The target is the tRNA(fMet)-specific endonuclease VapC from Cyanophyceae.

Target sequence: MANLYILDTDHLSLFQNKDPIVTQRISQENPENIALTVITLQEQMKGWLKEINKYNSQPFNSNNKLVWAYKGLADEIEFFKSIRLLTFDDRAYKIYQLLVIQKLKRIGTMDLRIASIAKSVNGIVVTRNRQDFQNVPNLVLEDWTIS

Starting binder: SLFQALFLYNYRKLRRDLDLALDNGEITDKEDEEAVQAFLESFKEFLKKYGIDVGSVDMTVSR

Backbone model:
Amino acid sequence: MANLYILDTDHLSLFQNKDPIVTQRISQENPENIALTVITLQEQMKGWLKEINKYNSQPFNSNNKLVWAYKGLADEIEFFKSIRLLTFDDRAYKIYQLLVIQKLKRIGTMDLRIASIAKSVNGIVVTRNRQDFQNVPNLVLEDWTIS
Amino acid sequence: SLFQALFLYNYRKLRRDLDLALDNGEITDKEDEEAVQAFLESFKEFLKKYGIDVGSVDMTVSR
Repeated sequence: MANLYILDTDHLSLFQNKDPIVTQRISQENPENIALTVITLQEQMKGWLKEINKYNSQPFNSNNKLVWAYKGLADEIEFFKSIRLLTFDDRAYKIYQLLVIQKLKRIGTMDLRIASIAKSVNGIVVTRNRQDFQNVPNLVLEDWTIS
Repeated sequence: SLFQALFLYNYRKLRRDLDLALDNGEITDKEDEEAVQAFLESFKEFLKKYGIDVGSVDMTVSR
């Protein structure tokens, strides 16, 4: 009966930065009905791995930005442990294969995987990018950045 | 709760940034350096009182 809301990466970032509109909307939901996908986790980890790589060749003893970057990676992982995380499992993968065959326009590979996960659990994708997702058949979308 | 998670995320971010400033010598006044370190330890103990064990370096939240 309760809806399952799947935040895209932009909504996660707004929540982490305490955007008042997104934060207020999230406060109205049972935490069990808010989820992230492993695709969003992957995007956040990619950002931290880029920071780590940036500092891999820095001189020793002059800054600890490599330490800072690894701590940032660990802190992101700790945050994700506190929120329901949806995987890209066999059911989602089968849906993804069927959607790929349809050659849908405008949607990128990672967003199509988010859409596939959402369809596999009958979830609602919360995104500002309706145009990216609108061509996915039978996908319910909401935008929590507009009041 | 989600808001406990958000609070801890921001605390960890602050701690990470302060640790970097300390390690890089950006806090040059010895009294300020000691005050920052005392703050970090005191806040860890405060969180521990409320069942939040953040450790000395890495932080974990029980669910």

All structures and effects on binding described here are a computational model's estimates, presumably reasonable but not measured.

Round 1 makes the mutation A5P in the binder's first helix and is predicted to impair binding severely. A5 rests against target F79, whereas the proline variant cannot be placed on the target with confidence. Proline lacks a backbone amide hydrogen and may distort this part of the helix. The starting design remains the incumbent, the best design so far.

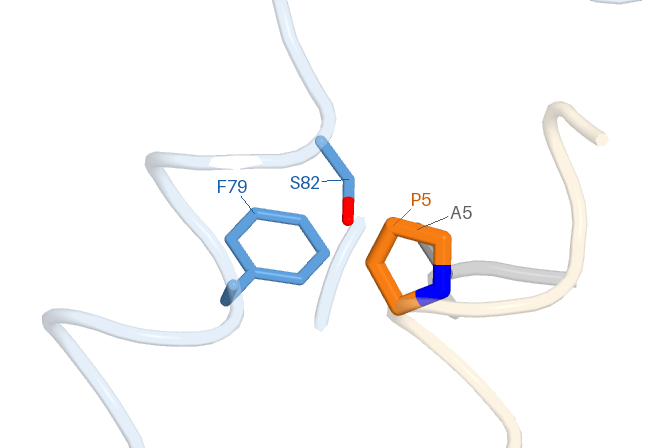
A5P overlaid on the earlier pose near target F79 and S82, with the old side chain gray, the new one orange and target residues blue. These views use one predicted model apiece and draw its polar contacts as dashes; only those that persist from model to model count as bonds in the text.

In round 2, Y50N in the second helix outperforms the incumbent in silico. Neither side chain touches the target steadily, so the benefit seems indirect. Elsewhere, binder F3 now reaches target I26, Y9 hydrogen-bonds to target E76, and N10 hydrogen-bonds to the backbone of target Q16. Y50N is carried forward.

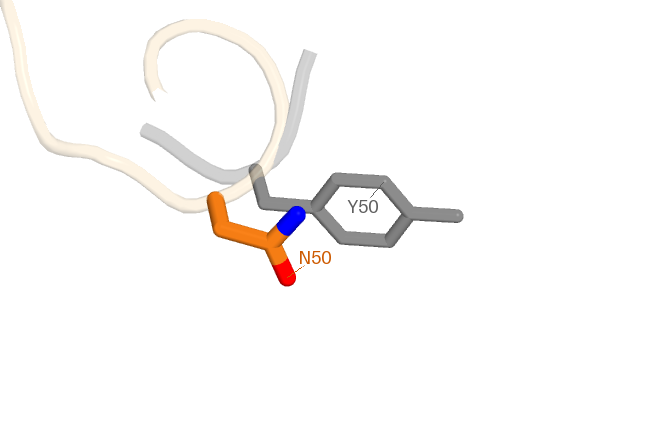
Y50N with the old binder overlaid on the new pose and no target residue near enough to draw.

Round 3 tries Y9I/R16T, which is expected to be a much weaker binder and is dropped. In the incumbent, Y9 lies against target Q16, E76 and F79, while R16 stretches across target W48, W68, K71 and G72 and forms a salt bridge with D75. The variant has no reliable pose. Both replacements are shorter and β-branched, which could cost reach and helix stability, but their effects cannot be separated.

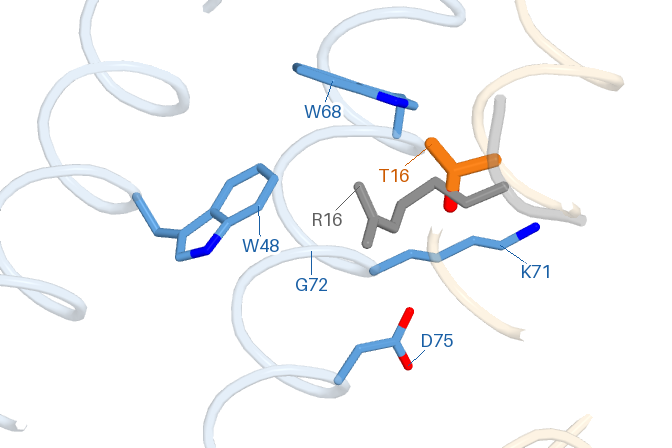
R16T overlaid on the earlier pose, with target W48, W68, K71, G72 and D75.

L6W/D17V, in round 4, underperforms badly in silico. The incumbent's L6 fits against target F15, Q16 and K18, and its D17 hydrogen-bonds to target W68. Tryptophan may be too bulky for the first site, and valine's side chain cannot hydrogen-bond at the second. With no trustworthy pose for the variant, both explanations remain guesses.

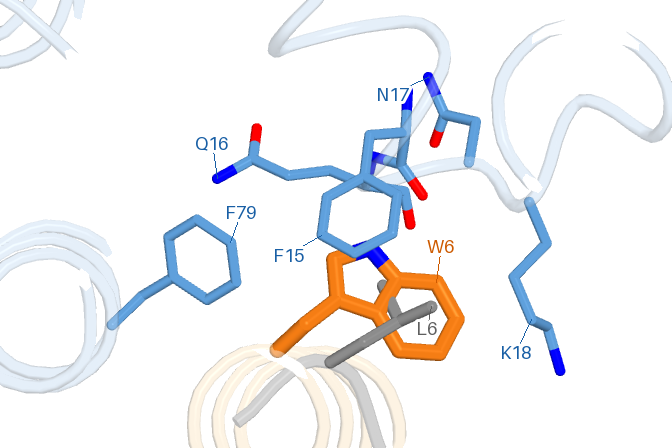
L6W overlaid on the earlier pose, with target F15, Q16, N17, K18 and F79.

Round 5 combines R16S/D17L and is predicted to impair binding greatly. These neighbors in the first helix normally supply the salt bridge to target D75 and the hydrogen bond to target W68. The new side chains lack the chemistry for those respective roles, and no confident placement emerges. Neither mutation can be blamed alone.

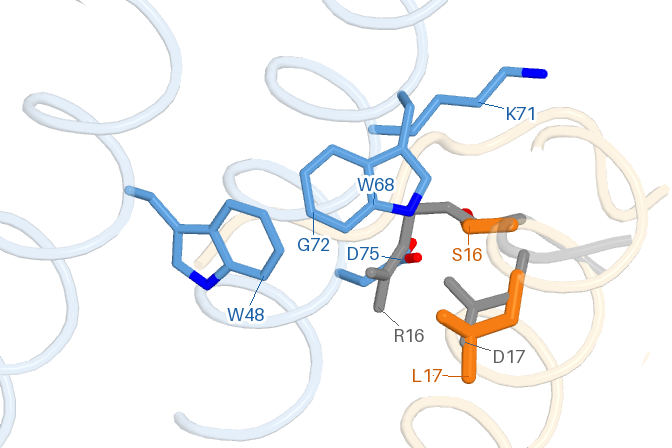
R16S/D17L overlaid on the earlier pose, with target W48, W68, K71, G72 and D75.

With A5L, round 6 yields what is expected to be a weaker binder. Leucine keeps alanine's contact with target F79 and extends to S82 and I83. However, binder F3 loses target F15 and I26, and Y9 loses its hydrogen bond to target E76. The extra bulk probably nudges the helix out of position, and alanine stays.

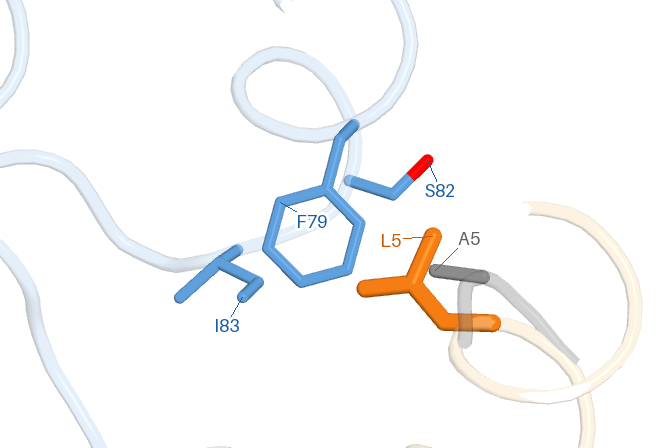
A5L beside target F79, S82 and I83.

Round 7 introduces D23A/D29E, which outperforms the incumbent by a wide margin in silico. D23 had hydrogen-bonded to target N64, which alanine only grazes, and position 29 in the second helix makes no steady contact before or after. Elsewhere, binder K13 gains a hydrogen bond to target N17, and F43 and F46 settle against target K18. Meanwhile, F3 lets go of target I26 and Y9 loses its bond to target E76. Engaging the second helix may be what helps, though the local contacts do not explain the gain or show which mutation causes it. Both join Y50N in the new incumbent.

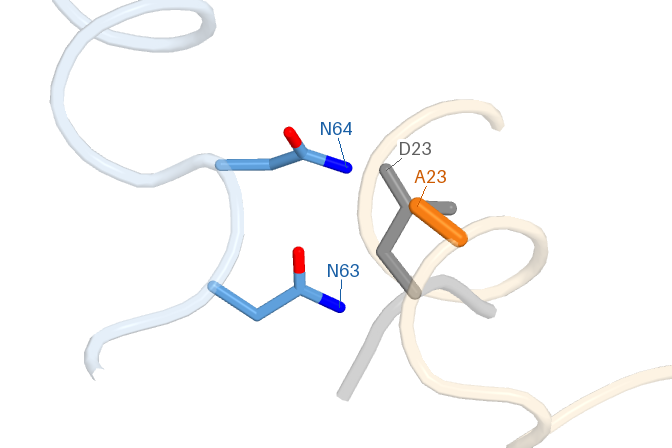
D23A beside target N63 and N64.

For round 8, R16S/N50L is predicted to leave binding about the same, so the incumbent stands. Serine trades arginine's broad packing and salt bridge for a hydrogen bond to target K71, and binder D19 loses its own salt bridge to that lysine. N50, which by now touches target T23, becomes a leucine that also reaches Q24, and binder Y9 regains its bond to target E76. Gains may offset losses here; at least in this pairing, arginine is replaceable.

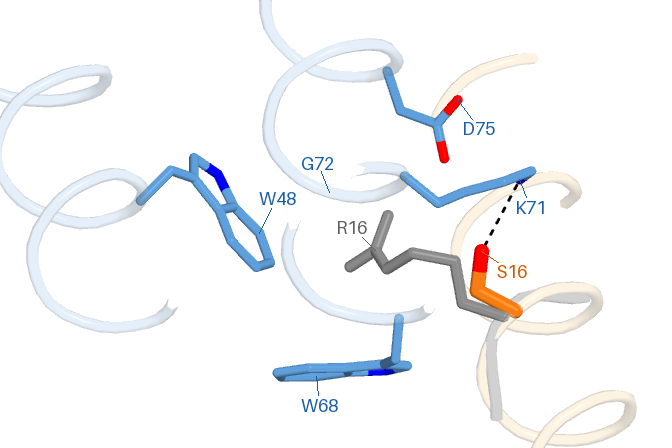
R16S among target W48, W68, K71, G72 and D75.

Round 9 tests R16I alone, and the variant is expected to be a far weaker binder. Of arginine's target partners, isoleucine keeps only K71. Nearby, binder K13 and D17 lose their hydrogen bonds to target N17 and W68, and L20 leaves target K65. A short, branched, nonpolar side chain apparently offers neither arginine's reach nor the polar contact that serine makes.

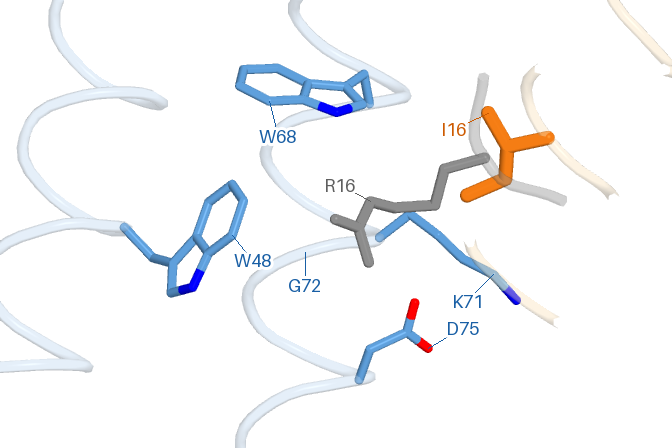
R16I among target W48, W68, K71, G72 and D75.

A23E, in round 10, performs on a par with the incumbent in silico and is not kept. Alanine only brushes target N64, and glutamate finds no lasting partner. Binder N10 slips off target K18 at no evident cost. Since an acidic residue is tolerated here, removing the charge at position 23 is unlikely to explain round 7.

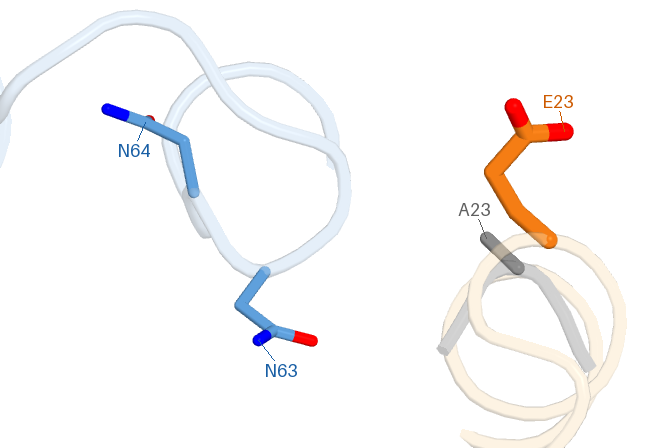
A23E beside target N63 and N64.

Round 11 brings R12H/N24D, with no appreciable change in predicted binding. Histidine sits against target D75 as arginine does, and aspartate takes asparagine's place against target N63. The contacts survive the shift in charge, suggesting that these binder positions have some latitude. Neither mutation is adopted.

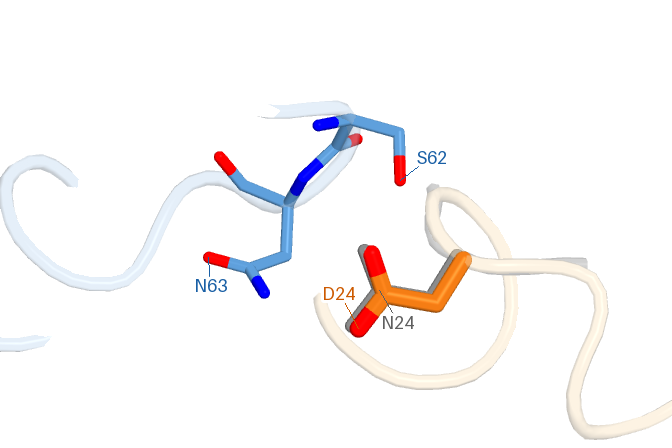
N24D beside target S62 and N63.

In round 12, R16M/N50H underperforms the incumbent in silico. Methionine preserves the packing against target W48, W68, K71 and G72 but cannot form the salt bridge to D75. Histidine adds target P20 and Q24 to the T23 contact and hydrogen-bonds to Q24, while binder K13 loses its bond to target N17. A long, flexible chain seems to replace only part of arginine's role, although the second mutation clouds that reading.

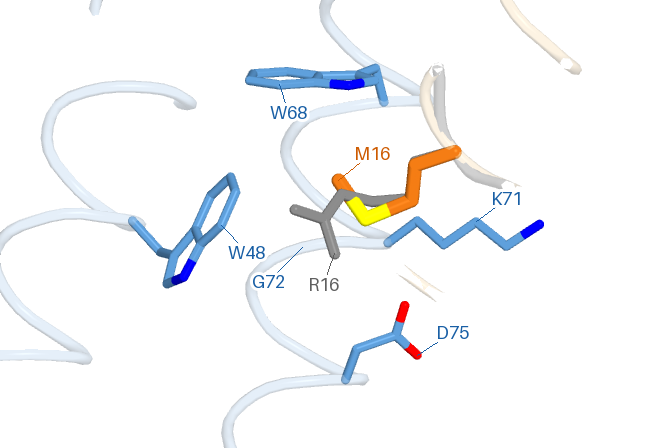
R16M among target W48, W68, K71, G72 and D75.

The round 13 variant, N10Q/N50F, is expected to bind about as well as the incumbent, which stays. Glutamine retains both the hydrogen bond to the backbone of target Q16 and the contact with K18. Phenylalanine spreads over target P20, T23 and Q24. Binder R12 picks up target E78, but K13 again loses its bond to target N17, and the broader contact brings no net gain.

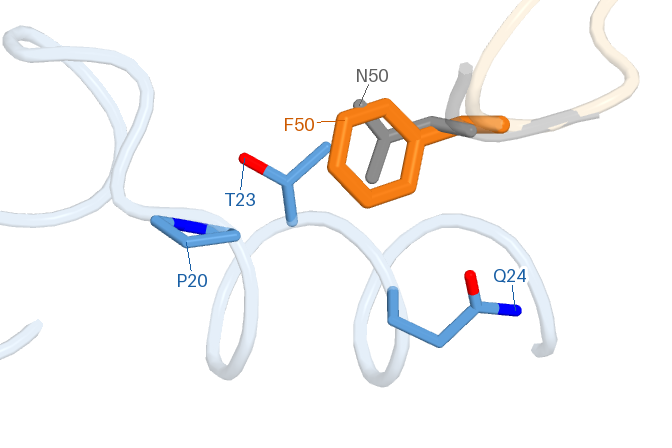
N50F beside target P20, T23 and Q24.

Round 14 pairs R16L/F46E and is predicted to impair binding sharply. Leucine reaches only target W68 and K71, giving up W48, G72 and the D75 salt bridge, and binder D17 and D19 lose their polar links too. In the second helix, F46 had lain against target K18 and T23, whereas glutamate scarcely meets K18 despite its opposite charge. That lysine may serve mainly as a packing surface for F46, but either mutation could drive the decline.

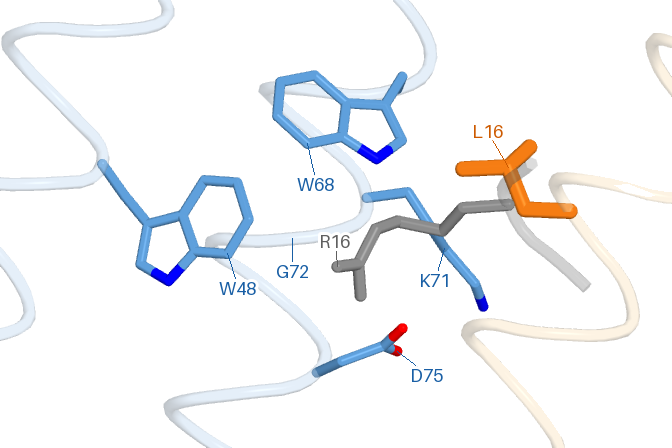
R16L among target W48, W68, K71, G72 and D75.

Y9F/A23D, in round 15, roughly matches the incumbent in silico and is not carried forward. Phenylalanine covers target Q16 and F79 and also touches E76, suggesting that the ring matters more than tyrosine's hydroxyl. The restored aspartate hardly contacts target N64, and binder L20 loses target K65. This casts further doubt on alanine as the source of the round 7 gain.

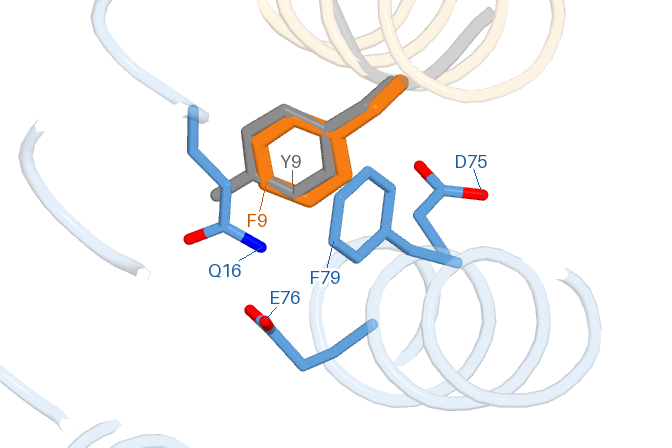
Y9F beside target Q16, D75, E76 and F79.

Round 16 makes R16V, which underperforms heavily in silico. Like isoleucine, valine holds on to target K71 alone, and binder K13 and D17 lose their hydrogen bonds. New hydrogen bonds from binder N50 to target Q24 and S27 do not compensate. The likeness to R16I suggests that β-branched hydrophobic residues suit this site poorly.

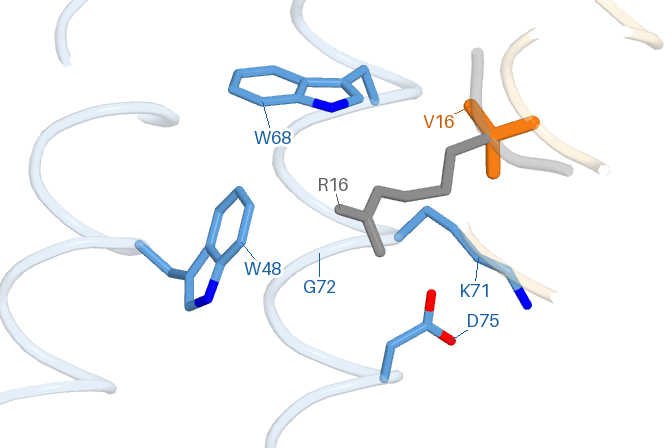
R16V among target W48, W68, K71, G72 and D75.

In round 17, L2K is predicted to impair binding. Leucine, at the start of the first helix, occupies a hydrophobic patch formed by target P31, I34 and I83. Lysine instead lies against target I26 and hydrogen-bonds to the backbone of target E29. That polar contact probably does not repay the loss of nonpolar packing, and leucine stays.

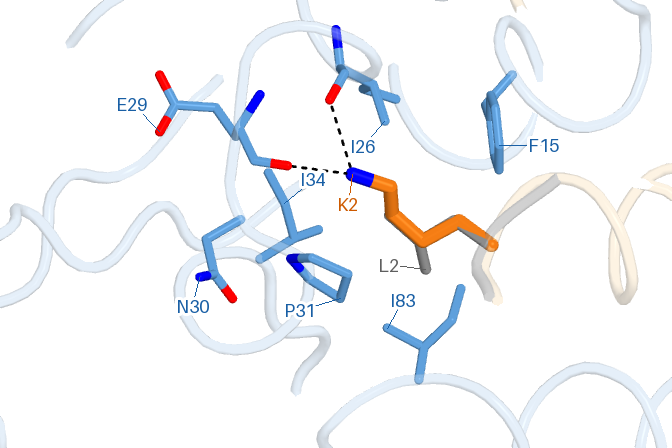
L2K among target F15, I26, E29, N30, P31, I34 and I83.

The best design overall is the incumbent from round 7. It carries D23A/D29E/N50 in place of the starting D23, D29 and Y50, that is, D23A/D29E/Y50N. Its interface is modelled with confidence, and it is expected to be a much stronger binder than the start.

Final binder: SLFQALFLYNYRKLRRDLDLALANGEITEKEDEEAVQAFLESFKEFLKKNGIDVGSVDMTVSR

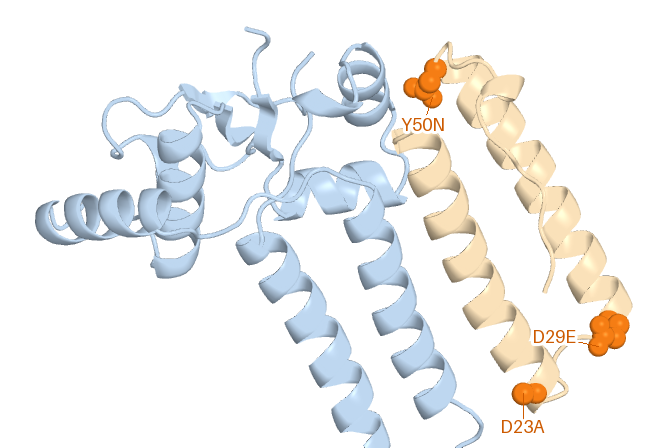
The whole final complex, with the target pale blue, the binder pale orange and side chains that differ from the start as orange spheres.

The predictions favor a binder whose first helix carries most of the interface. Its early turns need well-fitted, mostly nonpolar side chains: L2 on target P31, I34 and I83, F3 and L6 around target F15, a small A5 against target F79, and an aromatic ring at position 9. Further along, N10, K13, D17 and D19 make polar links to target Q16, N17, W68 and K71, respectively, and L20 adds packing on target W68. Arginine is the favored residue at position 16, where it both covers target W48 and W68 and pairs with D75. Serine keeps pace only when accompanied by N50L.

In the second helix, the favored design rests F43 and F46 on target K18, and asparagine is preferred to the starting tyrosine at position 50. D23A/D29E helps as a pair, although binder positions 12, 23 and 24 appear tolerant. The predictions argue against proline or leucine at position 5, lysine at position 2, and hydrophobic replacements at position 16, especially β-branched ones. L6W, Y9I, F46E and hydrophobic residues at position 17 also warrant caution, though they are tested only alongside other mutations.